The target, a TusA family sulfurtransferase from Polymorphobacter: MTGPTLIDARGLRCPWPVLRLARALRDGASVELLSDDPAAAGEVAAFAAGRGLKIIASESAAGSMRFVVGG

The starting antibody Fv: VH: QVQLQQPGAELVRPGASVKLSCKASGYTYELTMYNWFKQRPDQGLEWIGRILIDLRILHYNQKFKDKAILTVDRSSSTAYMQLSSLTSEDSAVYYCTRDDFGNPDDGDDEYWGQGTSVTVSS VL: DVVMTQTPLSLPVSLGDQASISCRSSQTLLHKNDYNFLHWYLQKPGQSPKLLIYKGSERTSGVPDRFSGSGSGTDFTLKISRVEAEDLGVYFCSQAFSADVTFGGGTKLEIK

The site combined a hydrophobic patch with an arginine-rich border. A target loop carrying L12, C14 and P15 ran into a helix presenting W16, V18 and L19, along with R20, R23 and R26. A second helix added A46, F47 and R51. The light chain lay mainly over the loop and W16, while the heavy chain spanned both helices.

Binder residues are marked VH or VL and numbered sequentially along each chain, and unmarked residues belong to the target. All structures and outcomes here were predicted by computation, and none was measured.

The first mutant, VL A99Y in CDR-L3, was superior to the starting design by the score. Alanine and tyrosine alike only grazed R13 and C14, and VL K32 lost its packing against R10, so the contacts offered no clear reason for the gain. This became the running best.

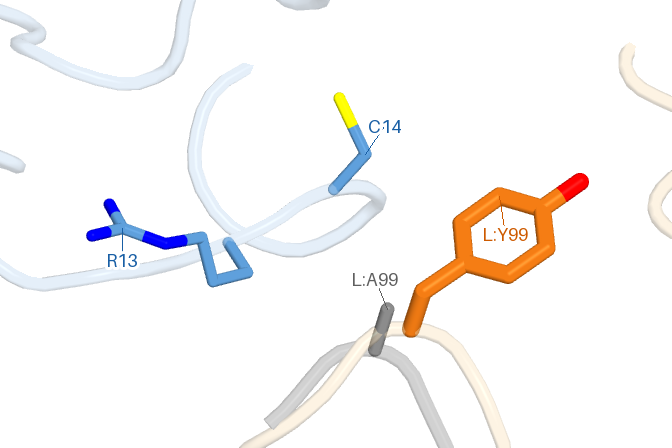
VL A99Y near R13 and C14, with the old side chain in gray, the new one in orange and target residues in blue. Only one of the repeated predictions is pictured each time, with dashes for its possible hydrogen bonds; the discussion ignores those that don't recur across predictions.

VL F37Y with VL A96T was far inferior by the score and was dropped. In CDR-L1, the phenylalanine had rested against L12 and W16, whereas the tyrosine kept L12 and exchanged W16 for a hydrogen bond to R20. In CDR-L3, VL 96 lost its backbone hydrogen bond to W16, and the pose shifted. Loosening two contacts with the same tryptophan was a plausible cause, though neither mutation could be blamed alone.

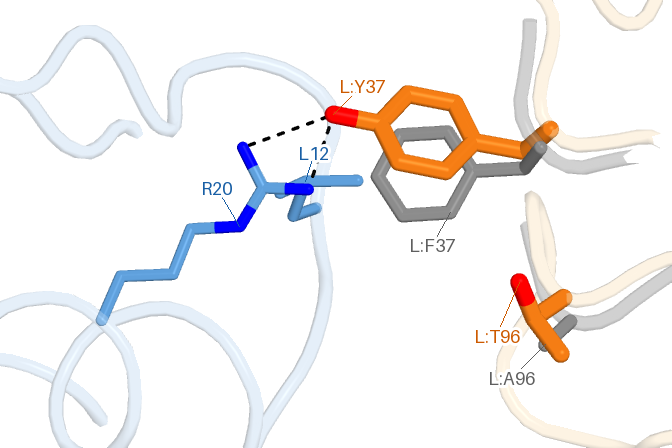
VL F37Y and VL A96T with L12 and R20, the old binder laid onto the new pose.

Pairing VH D105H with VL F37L also gave a mutant far inferior to the running best. VH 105, in CDR-H3, made no lasting contact as either residue. Leucine at VL 37 lost W16 and scarcely reached L12, suggesting that it took an aromatic ring to span the two.

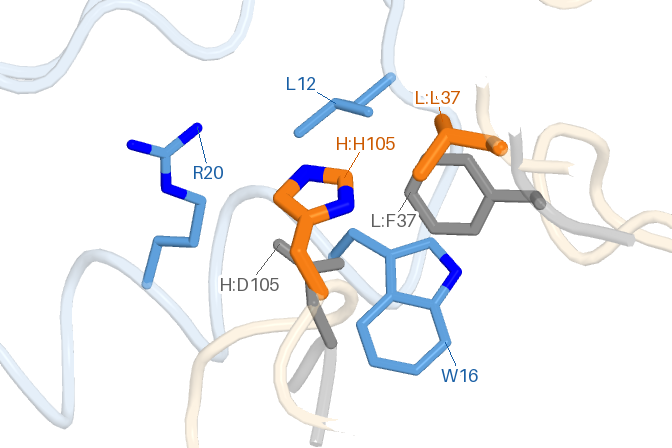
VL F37L and VH D105H, shown with L12, W16 and R20.

VH L31P with VH P104L came out about level by the score and was not kept. Proline in CDR-H1 added L19 to the A22 and R23 contacts that leucine had made. The new leucine in CDR-H3 lay against R20 and R23, where proline had only brushed R23. Extra packing thus brought no evident gain in predicted binding.

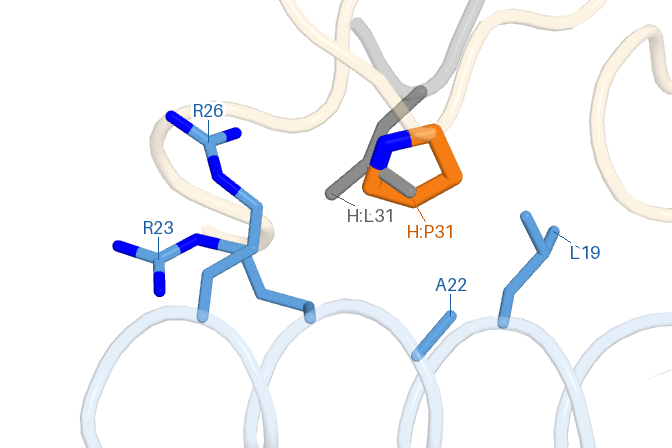
VH L31P beside L19, A22, R23 and R26.

The triple mutant VH N103D, VH P104S and VL Y99Q roughly tied the running best, which stayed in place. Before and after, the two CDR-H3 positions only skimmed R23, as VL 99 did R13 and C14. The added acid formed no salt bridge.

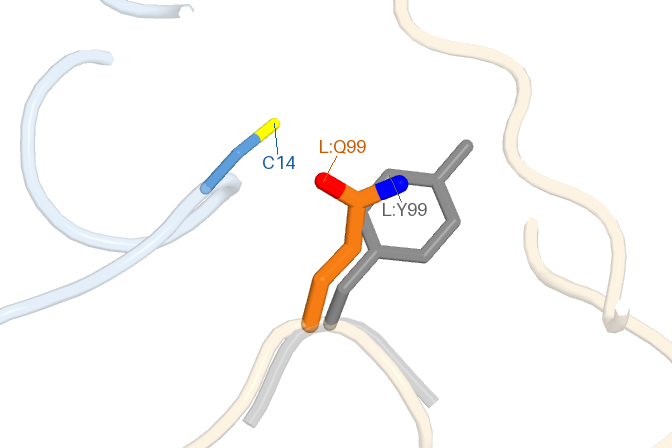
VL Y99Q next to C14.

By the score, VH P104S with VL H31F was superior, and both mutations were carried forward. Serine remained at the fringe of R23, and the CDR-L1 phenylalanine covered G11 and L12 as histidine had. Elsewhere, VH D105 gained packing against R20 and a salt bridge to R23, and VL K32 hydrogen-bonded to the backbone of D8. A less polar ring may have suited L12 better, and removing proline may have let CDR-H3 settle toward the arginines, but the two effects were not separated.

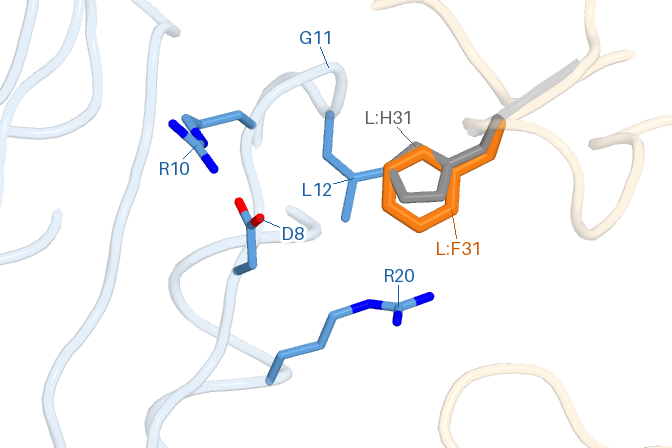
VL H31F with D8, R10, G11, L12 and R20.

VL F37Y with the reversion VL Y99A left the score essentially unchanged and was set aside. This time the tyrosine at VL 37 retained both L12 and W16 while hydrogen-bonding to R20, and VL 99 stayed marginal. The new bond came alongside the loss of two others, from VH H59 to E43 and from the VH F101 backbone to R23, which may have offset it.

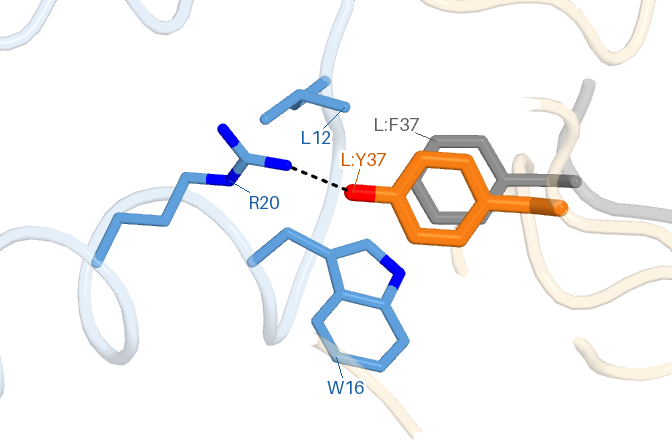
VL F37Y among L12, W16 and R20.

Together, VH D105E, VL A96T and VL Y99A proved superior by the score. Aspartate at VH 105 had formed salt bridges with both R20 and R23, while the longer glutamate engaged R20 alone. Threonine at VL 96 preserved the backbone hydrogen bond to W16, unlike in its earlier pairing with VL F37Y, and VL 99 again hardly met the target. VH L31 gained L19 and VH R50 gained C14, though other contacts fell away, and no single mutation could take the credit. The new running best carried VH P104S, VH D105E, VL H31F and VL A96T, with alanine restored at VL 99.

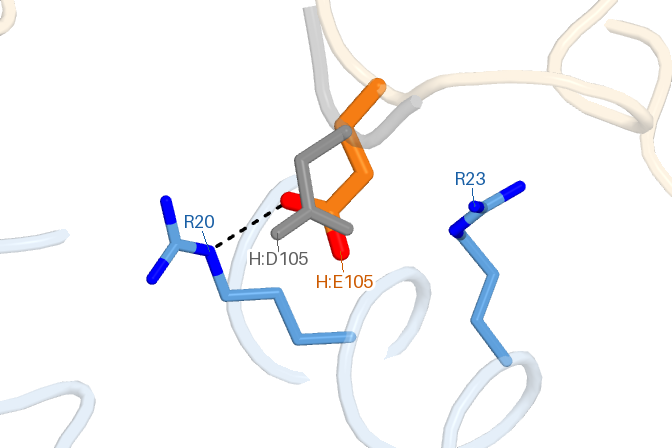
VH D105E with R20 and R23.

VH R50G combined with VH E105Y was inferior by a wide margin. Glycine in CDR-H2 gave up the arginine's packing against C14 and P15, and tyrosine gave up the glutamate's packing and salt bridge with R20. Neither replacement held a steady contact, so the mutant had probably lost support in two places at once.

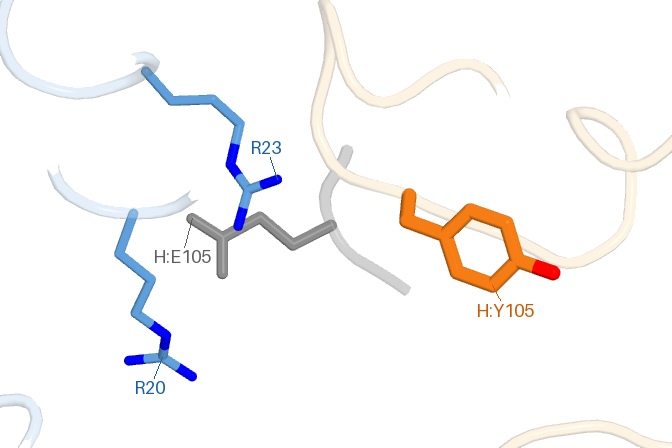
VH E105Y with R20 and R23.

The mutant carrying VH S104L and VL F37Y was inferior to the running best. Leucine, like serine, only grazed R23. Tyrosine kept the ring's contacts with L12 and W16 and again bonded to R20, but the VH F101 backbone again lost R23, and CDR-H2 lost some packing at C14 and G50. In none of its three pairings had the added hydroxyl accompanied an improvement.

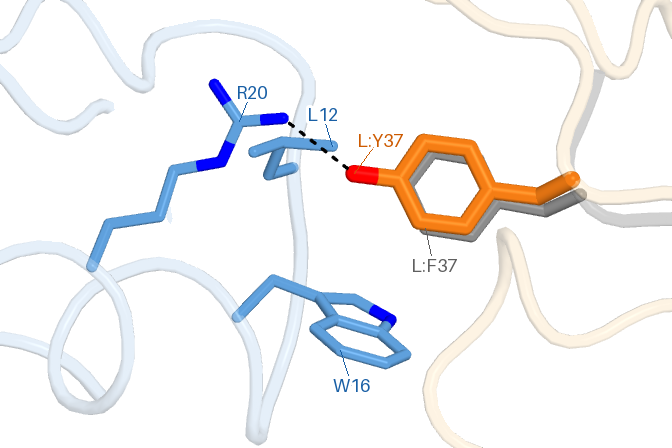
VL F37Y, shown with L12, W16 and R20.

VH S104E with VL A99L was likewise inferior by the score. Both positions went from glancing contacts to firmer ones, the glutamate forming a salt bridge with R23 and the leucine meeting C14. However, VH E105 let go of R20. The adjacent acids may have competed for the loop's position, with the new bridge a poor exchange for the old.

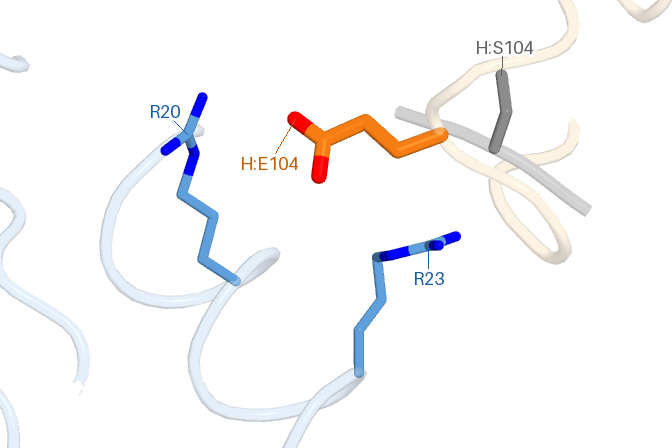
VH S104E near R20 and R23.

Combining VH E30D, VH L31Q and VH H59V produced a far inferior mutant. The shorter acid at VH 30 lost the salt bridge to R51, presumably for lack of reach. Glutamine at VH 31 lay against A22 and R51 in place of L19, R23 and R26, and valine in CDR-H2 kept little of the histidine's contact with C14. VH L55 also came away from V18 and L19, so the losses extended into the hydrophobic patch.

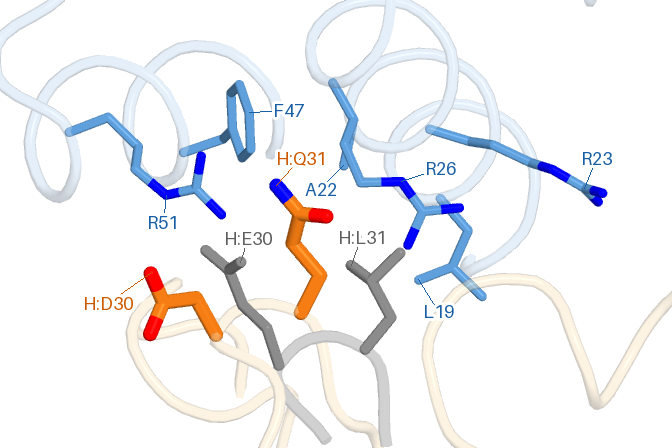
VH L31Q and VH E30D with L19, A22, R23, R26, F47 and R51.

The score judged VH L55F, VH F101K and VL T96I inferior as a set. Leucine in CDR-H2 had bridged V18, L19 and F47, but phenylalanine kept only F47. Lysine in CDR-H3 retained W16 and the backbone bond to R23 while losing L19. Isoleucine at VL 96 added packing to its backbone bond with W16, apparently too little to make up for two side chains leaving L19.

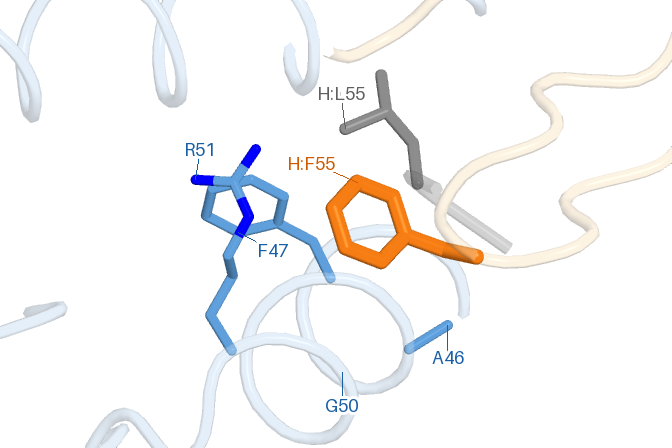
VH L55F with A46, F47, G50 and R51, the old binder laid onto the new pose.

VL Y35H with VL S98G was on a par with the running best and was not adopted. VL 35, in CDR-L1, had no stable contact before or after, and VL 98, in CDR-L3, stayed at the edge of R13 and C14. Such peripheral positions seemed to have little to lose.

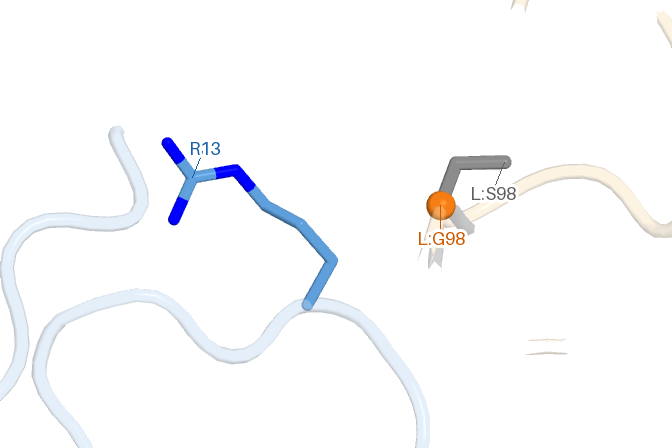
VL S98G next to R13.

For VH I57L with VH N103D, the score was again about even, and the running best stood. In CDR-H2, leucine kept P15 and traded V18 for C14 and E43. VH 103 went from brushing R23 to a backbone hydrogen bond with it, still without a salt bridge. The contacts were rearranged with no clear predicted benefit.

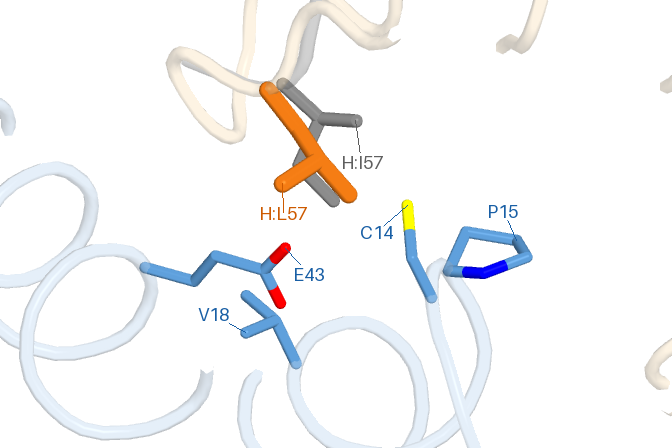
VH I57L among C14, P15, V18 and E43.

VH L55S, VH E105D and VL F97Y were together greatly inferior by the score. The small, polar serine kept F47 but lost V18 and L19. Aspartate lost the salt bridge to R20, although it had made one in an earlier background, so length alone was not the explanation. In CDR-L3, tyrosine replaced packing against G11 and L12 with a hydrogen bond to the G11 backbone. Any of these losses could have contributed.

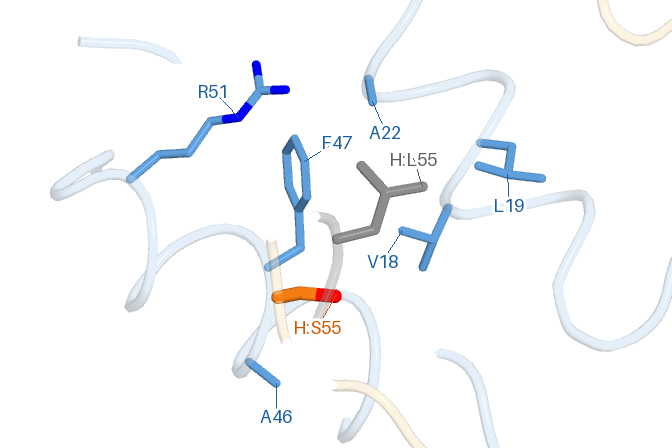
VH L55S with V18, L19, A22, A46, F47 and R51.

The overall best was the eighth mutant, which differed from the start by VH P104S, VH D105E, VL H31F and VL A96T. It was far superior to the starting design by the score, and its interface was predicted with confidence.

Its sequence: VH: QVQLQQPGAELVRPGASVKLSCKASGYTYELTMYNWFKQRPDQGLEWIGRILIDLRILHYNQKFKDKAILTVDRSSSTAYMQLSSLTSEDSAVYYCTRDDFGNSEDGDDEYWGQGTSVTVSS VL: DVVMTQTPLSLPVSLGDQASISCRSSQTLLFKNDYNFLHWYLQKPGQSPKLLIYKGSERTSGVPDRFSGSGSGTDFTLKISRVEAEDLGVYFCSQTFSADVTFGGGTKLEIK

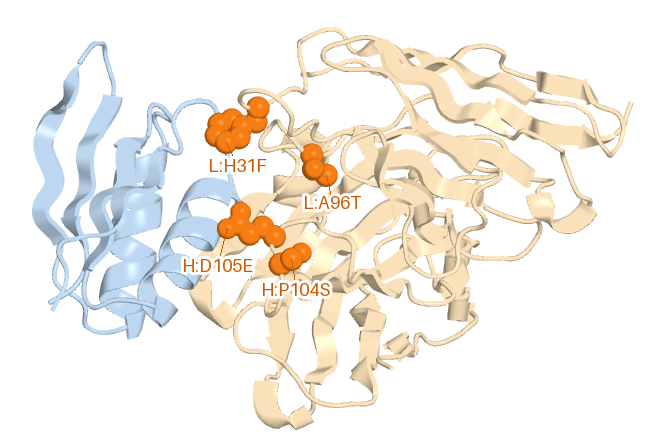
The whole final complex, with the target in pale blue, the binder in pale orange and the side chains that differ from the start as orange spheres.

For this target, the predictions favored a nonpolar core with a few well-placed acids around it, though most of the evidence came from combined mutations. On the light chain, that meant phenylalanines at VL 31, VL 37 and VL 97 around L12, with VL F37 also reaching W16, and a residue such as threonine at VL 96 that preserved the backbone bond to W16. On the heavy chain, it meant VH L31, VH L55 and VH F101 converging on L19, and the long side chain of VH R50 lying over C14 and P15. At the border, the favored acids were glutamates at VH 30 and VH 105, paired with R51 and R20 respectively. VL 35, VL 98, VH 57 and VH 103 appeared tolerant of the substitutions tried.

The predictions disfavored mutants that removed the ring at VL 37, pulled VH 55 off V18 and L19, or broke either glutamate's salt bridge. A new hydrogen bond or salt bridge elsewhere generally did not repay those losses in predicted binding.